Design review of a minibinder against QueE

The target is 7-carboxy-7-deazaguanine synthase (QueE) from Hyperthermus butylicus. The site consists mostly of loops, with a few helix and strand residues, and mixes leucines and prolines with polar and charged side chains.

Target sequence: MSRSARRKTSALNTVLRVVEVFASIQGEGPFTGTYSVFVRLAGCNLRCPFCDTRYAWSLEAGKPLGVEELVEEIARYEPSLVVITGGEPLLQRHPLNSLVEGLESLGLRVQLETNGILPAPARDEQLWRVYHVVSPKDVPVRVPGAKLHPSWVDYARATGRAWFKFLVANEQHVREVAEYVAKLGIPRSRVYIMPLTPEKLDMKELLELHSRIASLAVKWRLNFSPRLHLLVQLP

Starting binder, 95 residues: SDEFKKRFEEVVRKMEELIRRYEETGDEKYLEEALRLAEEAVRLARESGDPELISDALALLSIALFLWYELTGDPEYLEEAERVLEEAWKIYEEH

Co-folded model of the target and the binder:
């Protein structure tokens, strides 16, 4: 009753456009190493040149799937974490809140991955209570239309349930990230730097890049995120 | 120029606030106004002739159109959203 907003398309609130559902290991961010089920939602409000999931950009890439059916499918995996990703999951915000409600009713732990352009959850949304890894795309490489909504910093302070992850290739990028997060008031404990991996690295090159970025994380007193799934050759 | 950029930034800030209000309340009037402001931002950006402002404005318009598609289910909004986002990207690549 605290939220009585009208819905003109209630059928859309029960259906998500889903590109894929699969089990793997969360390879990035604060939950690295966790046995997870990934739910990739269709649609993205960006066209990043470095995106490795371009097949999820169009909303039409997703198949319509009922929220209750999706909850049952996810539950059969017995995941330690459900990772909602995409494209940009917040483009399907209303049925996404229904999915989160269903997953939480089963006691499943949920993490959202977002580019942070759309606002952080309101207090009365189901998404308020889940974890978020926010990946702004306006630094170090600026993508058109990519601007972190200021509510994400407020949300992180209020809840402690959001972290900020940045793709970097070198120390100049790390400097730019450090300046950005300082300007926004994002504490270092909430910041991850992660290797920006070109499409065609062999394993030796991939390890060398991880080592270099990890050393920079230590130097700059930031958290390091691997891309562990690439190192162990999982999806 | 500086004047177009300042007006553009003011419109963007108001649009961000309206989108937040829409997500908090579910009141479609906020999204309707956000779409109107996004269209104004595109008009201002095109008048400026600044490719960076045009690219940014088109990307912002695509956001409003995606949200309107989610609300209404009307595929014309989805088609338009993807079209303007691709235009924004092409302009960015050229400049």
């Amino acid at each position: 009753m605290s939220r009585s907003a009208r819905r003109k398309t209630s059928a859309l609130n029960t259906v998500l456009r889903v590109v894929e559902v699969f089990a793997s290991i969360q390879g990035e961010g604060p939950f690295t190493g966790t046995y997870s089920v990934f739910v990739r939602l269709a649609g993205c409000n960006l066209r990043c040149p470095f995106c490795d999931t371009r097949y999820a950009w169009s909303l039409e890439a997703g198949k319509p799937l009922g929220v209750e059916e999706l909850v049952e499918e996810i539950a059969r995996y017995e995941p330690s974490l459900v990772v909602i990703t995409g494209g940009e999951p917040l483009l399907q915000r209303h049925p996404l809140n229904s999915l989160v409600e269903g997953l939480e009713s089963l006691g499943l732990r949920v993490q959202l991955e977002t580019n942070g352009i759309l606002p952080a959850p309101a207090r009365d949304e189901q998404l308020w209570r889940v974890y978020h890894v926010v990946s702004p795309k306006d630094v170090p490489v600026r993508v058109p239309g990519a601007k972190l909504h200021p509510s994400w910093v407020d949300y992180a302070r209020a809840t402690g349930r959001a972290w900020f992850k940045f793709l970097v290739a070198n120390e100049q990028h790390v400097r730019e990230v450090a300046e950005y997060v300082a300007k926004l008031g994002i504490p270092r404990s909430r910041v991850y730097i992660m290797p920006l991996t070109p499409e065609k690295l062999d394993m030796k090159e991939l390890l060398e890049l991880h080592s270099r970025i990890a050393s920079l994380a230590v130097k700059w007193r930031l958290n390091f995120s691997p891309r562990l799934h690439l190192l162990v050759q999982l999806p | 120029s500086d004047e177009f950029k300042k007006r553009f930034e003011e419109v963007v800030r108001k649009m961000e606030e309206l989108i937040r209000r829409y997500e908090e309340t579910g009141d479609e009037k906020y999204l309707e106004e956000a779409l109107r402001l996004a269209e104004e931002a595109v008009r201002l950006a095109r008048e400026s002739g600044d490719p960076e402002l045009i690219s940014d404005a088109l990307a912002l318009l695509s956001i409003a159109l995606f949200l309107w598609y989610e609300l209404t289910g009307d595929p014309e909004y989805l088609e338009e959203a993807e079209r303007v986002l691709e235009e924004a990207w092409k302009i960015y690549e050229e400049h």

All structures and binding effects described here are computed, not measured. Each round edits the best design so far, called the reference. The first reference is the starting binder, which has no reliable placement on the target.

Round 1. D56E and E70L change two acidic residues in binder helix 3, neither with assignable contacts. The variant's predicted engagement with the target probably fades, and the reference stays. The binder still has no settled position, so contacts cannot explain the result.

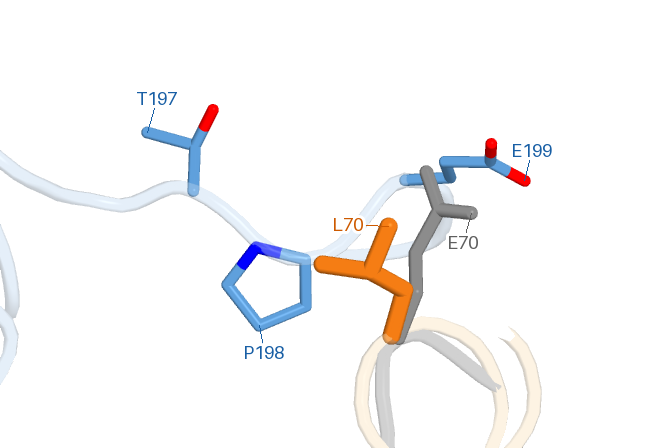
E70L with target Thr197, Pro198 and Glu199, the old binder laid onto the new pose (old side chain gray, new orange, target blue). Each close-up shows one of several predicted models, with close polar atoms joined by dashes; the discussion ignores those that don't recur across predictions.

Round 2. E16L, F66L and Y92W alter helices 1, 3 and 4 of the same unplaced binder. Their predicted effect is to strengthen binding greatly, and all three are kept. The binder now docks. Its Leu16 lies against target Lys147 and His149, with its backbone hydrogen-bonded to the histidine. Binder Leu66 meets target Asn45 and Leu91, and Trp92 covers target Pro49 and Pro144. Nonpolar contact at three separate points plausibly fixes the orientation, though no single edit can be credited.

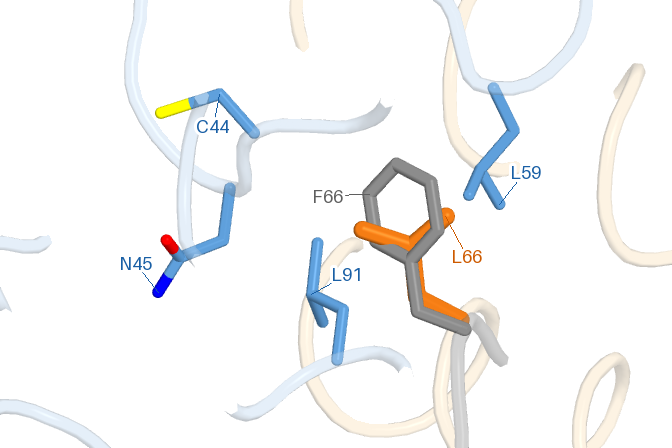
F66L with target Cys44, Asn45, Leu59 and Leu91.

Round 3. The edits are D56E, A59N, E70L, L71K and E82D. In the reference, Asp56 pairs with target Arg142 and bonds to the Gly145 backbone, Ala59 rests on target Pro144, and Glu82 hydrogen-bonds to target Ser58. Glu70 and Leu71 graze target Leu12, and Glu70 also skims the target's Leu91 to Pro95 stretch. Predicted affinity comes out ahead, and all five carry forward. The binder shifts, and its Leu16 loses its close contacts. Asn59 hydrogen-bonds to both backbone and side chain of target Asn45, Leu70 meets target Leu59, and Asp82 forms a salt bridge with target Arg47, while Glu56 and Lys71 make little or no contact. Matched polar groups beside leucine packing may explain the gain. D56E and E70L also appear in round 1, so their value may depend on context.

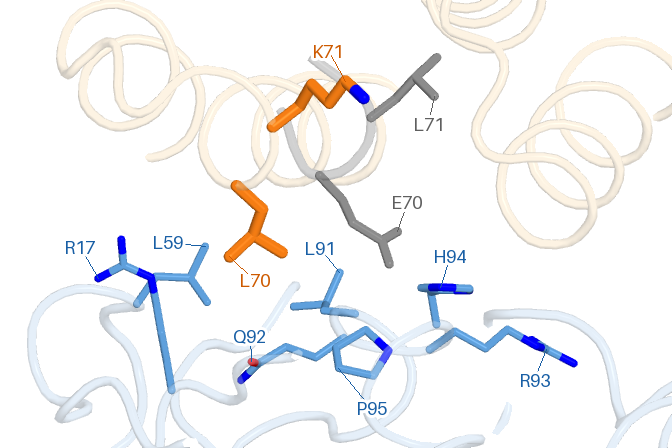
E70L and L71K with target Arg17, Leu59 and Leu91 through Pro95.

Round 4. E52D shortens an acid paired with target Arg142, and W92Y replaces a ring lying on target Arg142 and Pro144. Modelled engagement likely remains steady, and neither edit is kept. Both new residues preserve those contacts, which suggests some tolerance of size when the chemistry is conserved.

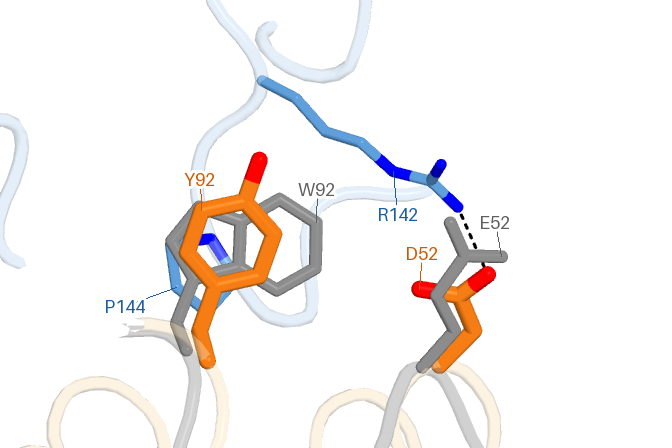
W92Y and E52D with target Arg142 and Pro144.

Round 5. L16E, S62N and A88T replace residues that only brush target His149, Asn45 and Pro144, respectively. Together they are predicted to weaken binding severely, and the reference stands. The binder no longer docks reliably. Restoring the starting glutamate at position 16 is a reasonable suspect, but this round cannot separate the edits.

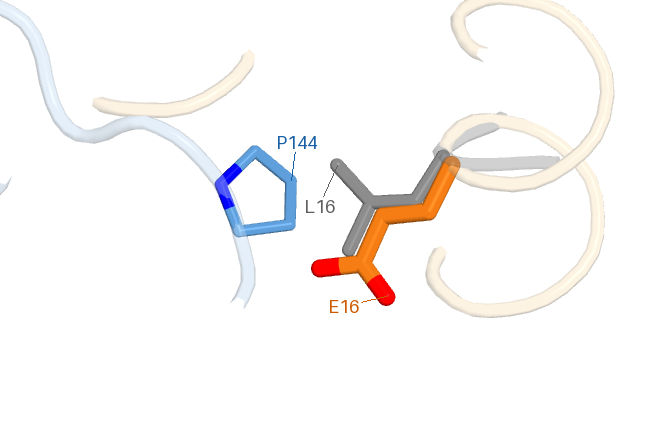
L16E with target Pro144, the old binder laid onto the new pose.

Round 6. S62N is tried alone, at the serine that lightly touches target Asn45. Computed affinity comes out ahead of the reference, and the edit is kept. Asn62 makes only the same light contact, but binder Glu56 gains a salt bridge to target Lys147, and Tyr69 a hydrogen bond to target Glu60. The benefit therefore looks indirect. Suspicion for round 5 now falls on L16E, A88T or the combination.

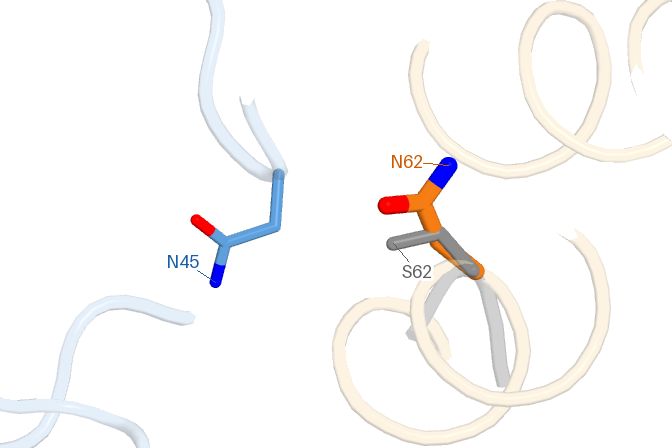
S62N with target Asn45.

Round 7. E23Y, E24R and L78R come together. Binder Glu23 lies against target Arg93, its backbone bonded to target His94. Glu24 sits near the like-charged target Asp124, and Leu78 rests on target Glu60. Predicted engagement fades, and the edits are dropped. Arg24 and Arg78 form salt bridges with those two acids, and Tyr23 bonds to the backbone of target Leu90. However, binder Asn59 loses its bond to the target Asn45 side chain, Ile63 leaves target Leu91, and Glu52 leaves target Arg142. These losses may outweigh the new pairings.

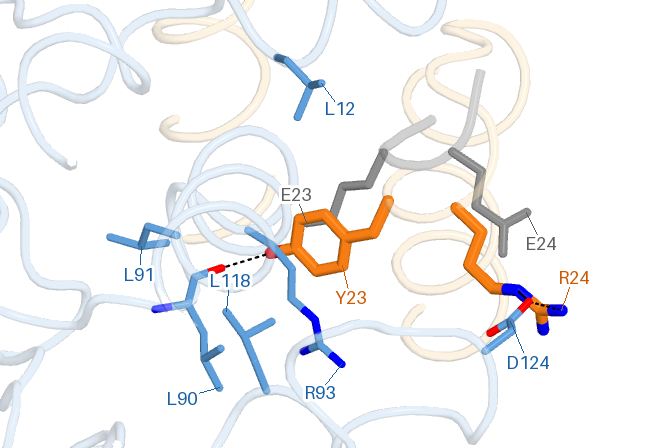
E23Y and E24R with target Leu90, Leu91, Arg93 and Asp124.

Round 8. E23Y and E24R recur beside target Arg93 and Asp124, now with W68M, at a tryptophan without lasting target contact. The computed effect is to weaken binding slightly, so the reference stays. Tyr23 and Arg24 repeat their contacts, and Met68 stays off the interface. Binder Asn59 and Ile63 suffer the same losses as before, and Glu56 parts from target Lys147. The repetition hints that a shared edit disturbs the seating of helix 3.

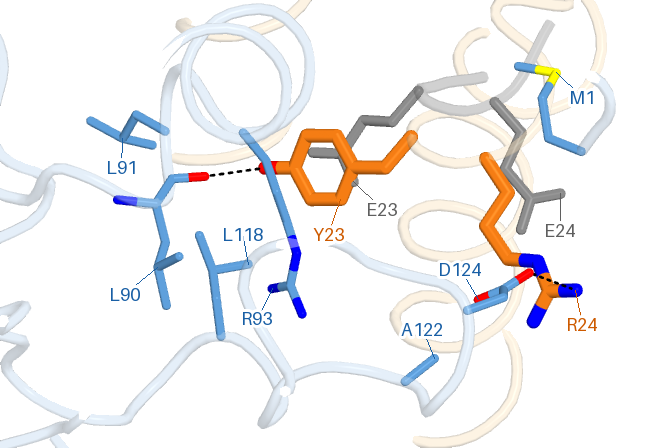
E23Y and E24R with target Leu90, Arg93, Leu118 and Asp124.

Round 9. I19F enlarges a residue with no stable target contact, and E24R reverses the charge facing target Asp124. Predicted affinity comes out about even, and neither is kept. Phe19 grazes target Leu118, and Arg24 makes its salt bridge without evident net benefit. Binder Asn59 and Ile63 keep their contacts, pointing to Tyr23 as the earlier disturbance.

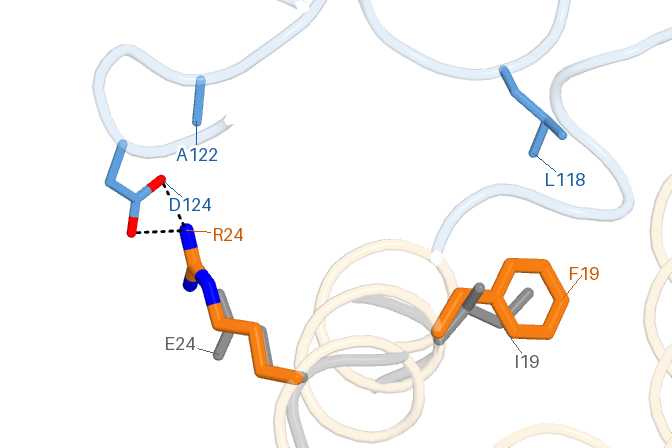
E24R and I19F with target Leu118, Ala122 and Asp124.

Round 10. The edits are L16N, E24D, N59Y and N62K. Binder Leu16 skims target Leu118, Pro119 and His149, and Glu24 faces target Asp124. Asn59 bonds twice to target Asn45 and rests on Gly145, while Asn62 brushes that same asparagine. Predicted engagement fades sharply, and the set is discarded. No dependable placement remains. Tyrosine cannot reproduce the amide bonding of Asn59, a plausible cause, although this variant also shares the loss of Leu16 with round 5.

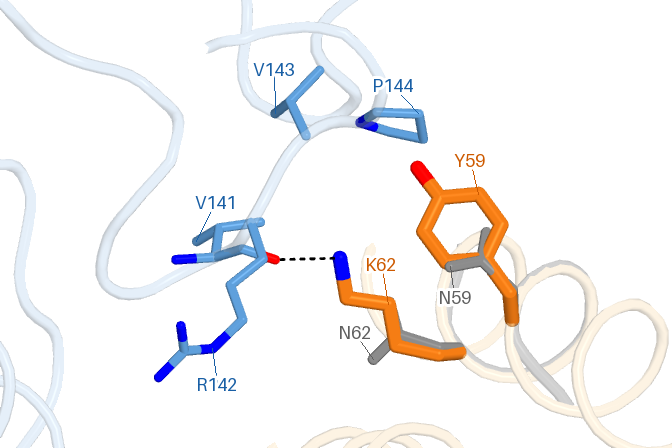
N59Y and N62K with target Val141 through Pro144, the old binder laid onto the new pose.

Round 11. E23M alone replaces the glutamate beside target Arg93 and His94. Its predicted effect is to weaken binding, and it is not kept. Met23 retains both contacts and adds target Leu118, yet Asn59 again loses its bond to the target Asn45 side chain, and Ile63 its contact with target Leu91. As with tyrosine, a more hydrophobic residue here may draw the binder out of its preferred seating.

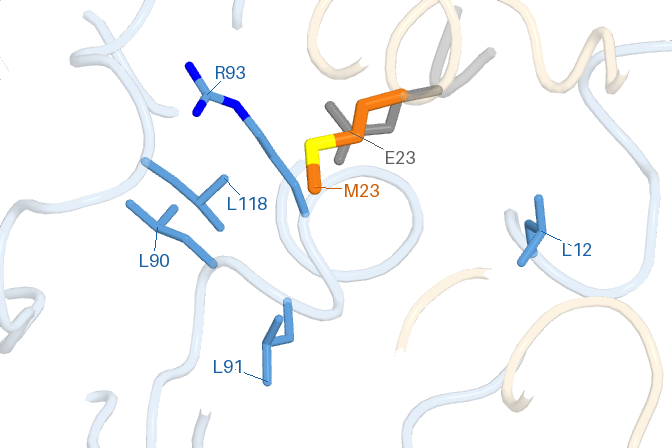
E23M with target Leu90, Leu91, Arg93 and Leu118.

Round 12. E24K, T25R, E28R and A88T are combined. Binder Glu24 faces target Asp124, Ala88 brushes target Pro144, and Thr25 and Glu28 have no persistent target contact. Computed affinity comes out slightly ahead, and all four carry forward. Lys24 pairs with target Asp124 and Thr88 sits against target Pro144. Both arginines stay off the interface, and binder Glu52 loses its bridge to target Arg142. Relieved repulsion and fuller packing may each help, but neither is isolated. Tolerance of A88T here further implicates L16E in round 5.

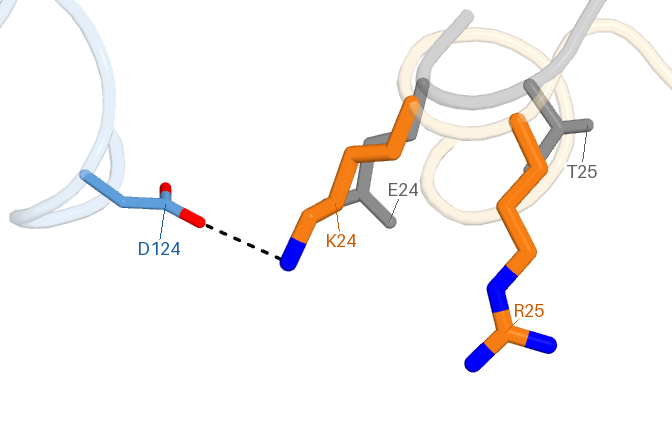
E24K and T25R with target Asp124.

Round 13. T88I, W89Q and W92T change three residues around target Pro144, with Trp89 also touching target Pro49 and Trp92 target Arg142. Predicted engagement likely remains steady, and the reference is unchanged. Ile88 and Thr92 still meet target Pro144, while Gln89 loses contact. Binder Asn62 gains a bond to the target Asn45 backbone, which may help compensate. The tryptophans appear replaceable in this combination.

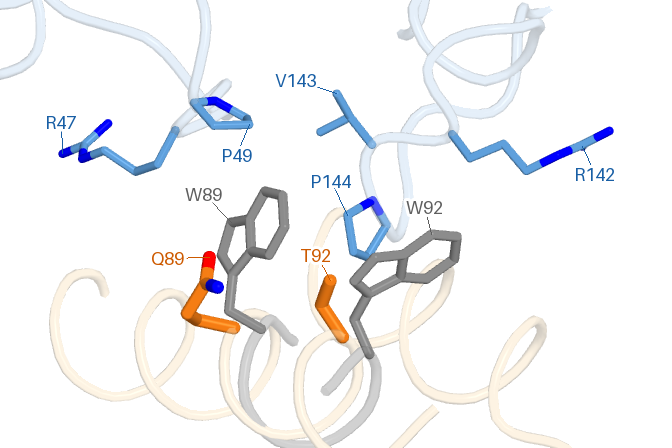
W89Q and W92T with target Arg47, Pro49 and Arg142 through Pro144.

Round 14. E23H replaces the glutamate that contacts target Arg93 and His94. The edit is predicted to leave binding about as it is, and is not adopted. His23 keeps both contacts, while binder Arg20 trades its bridge with target Asp124 for a bond to the target Ala120 backbone. Set beside tyrosine and methionine, histidine suggests that polarity matters more here than negative charge.

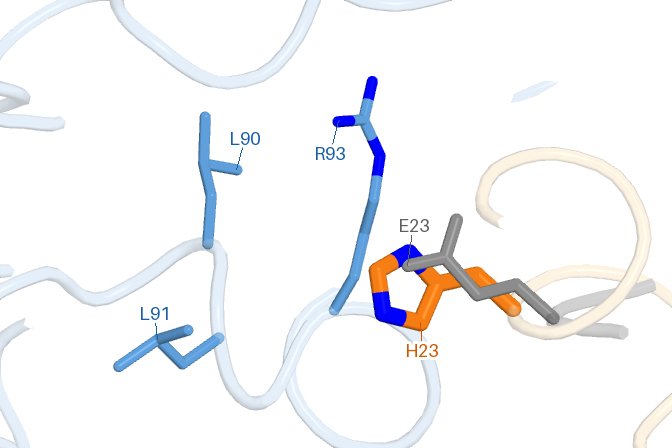
E23H with target Leu90, Leu91 and Arg93.

The best design is the one from round 12. It has a confidently modelled interface and is predicted to bind far better than the start.

Final sequence: SDEFKKRFEEVVRKMLELIRRYEKRGDRKYLEEALRLAEEAVRLARESGDPELISEALNLLNIALLLWYLKTGDPEYLEEADRVLEETWKIWEEH

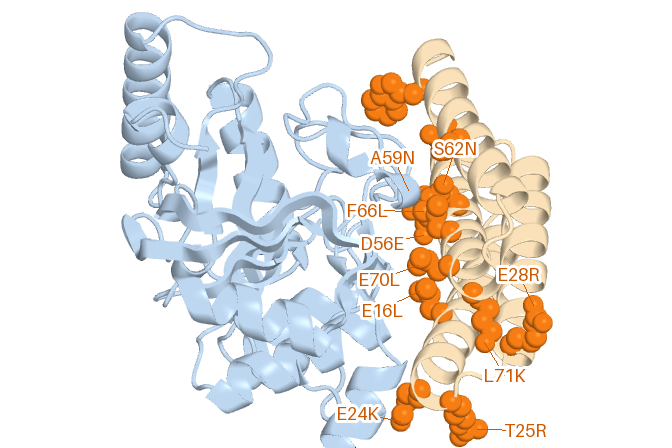
The final complex, with the target pale blue, the binder pale orange and side chains that differ from the start as orange spheres.

The predictions favor an interface built around target Asn45. On binder helix 3, an asparagine at 59 hydrogen-bonds to it, while aliphatic residues at 63, 66 and 70 cover target Leu59, Leu91 and Leu118. Binder Tyr69 bonds to target Glu60, and asparagine is preferred over serine at 62, the only gain traced to a single edit.

On helix 4, they favor an acid at 82 facing target Arg47 and side chains at 88 and 92 that can lie against target Pro144, with latitude in size. On helix 1, they favor leucine at 16 and a polar residue at 23. Positive charges at 20 and 24 complement target Asp124, though the gain at 24 seems small at most.

They argue against methionine or tyrosine at 23 and, less directly, against polar replacements for Leu16 or a bulky ring at 59. Added contacts at the edge do not appear to pay when the binder loosens its hold on target Asn45 and Leu91.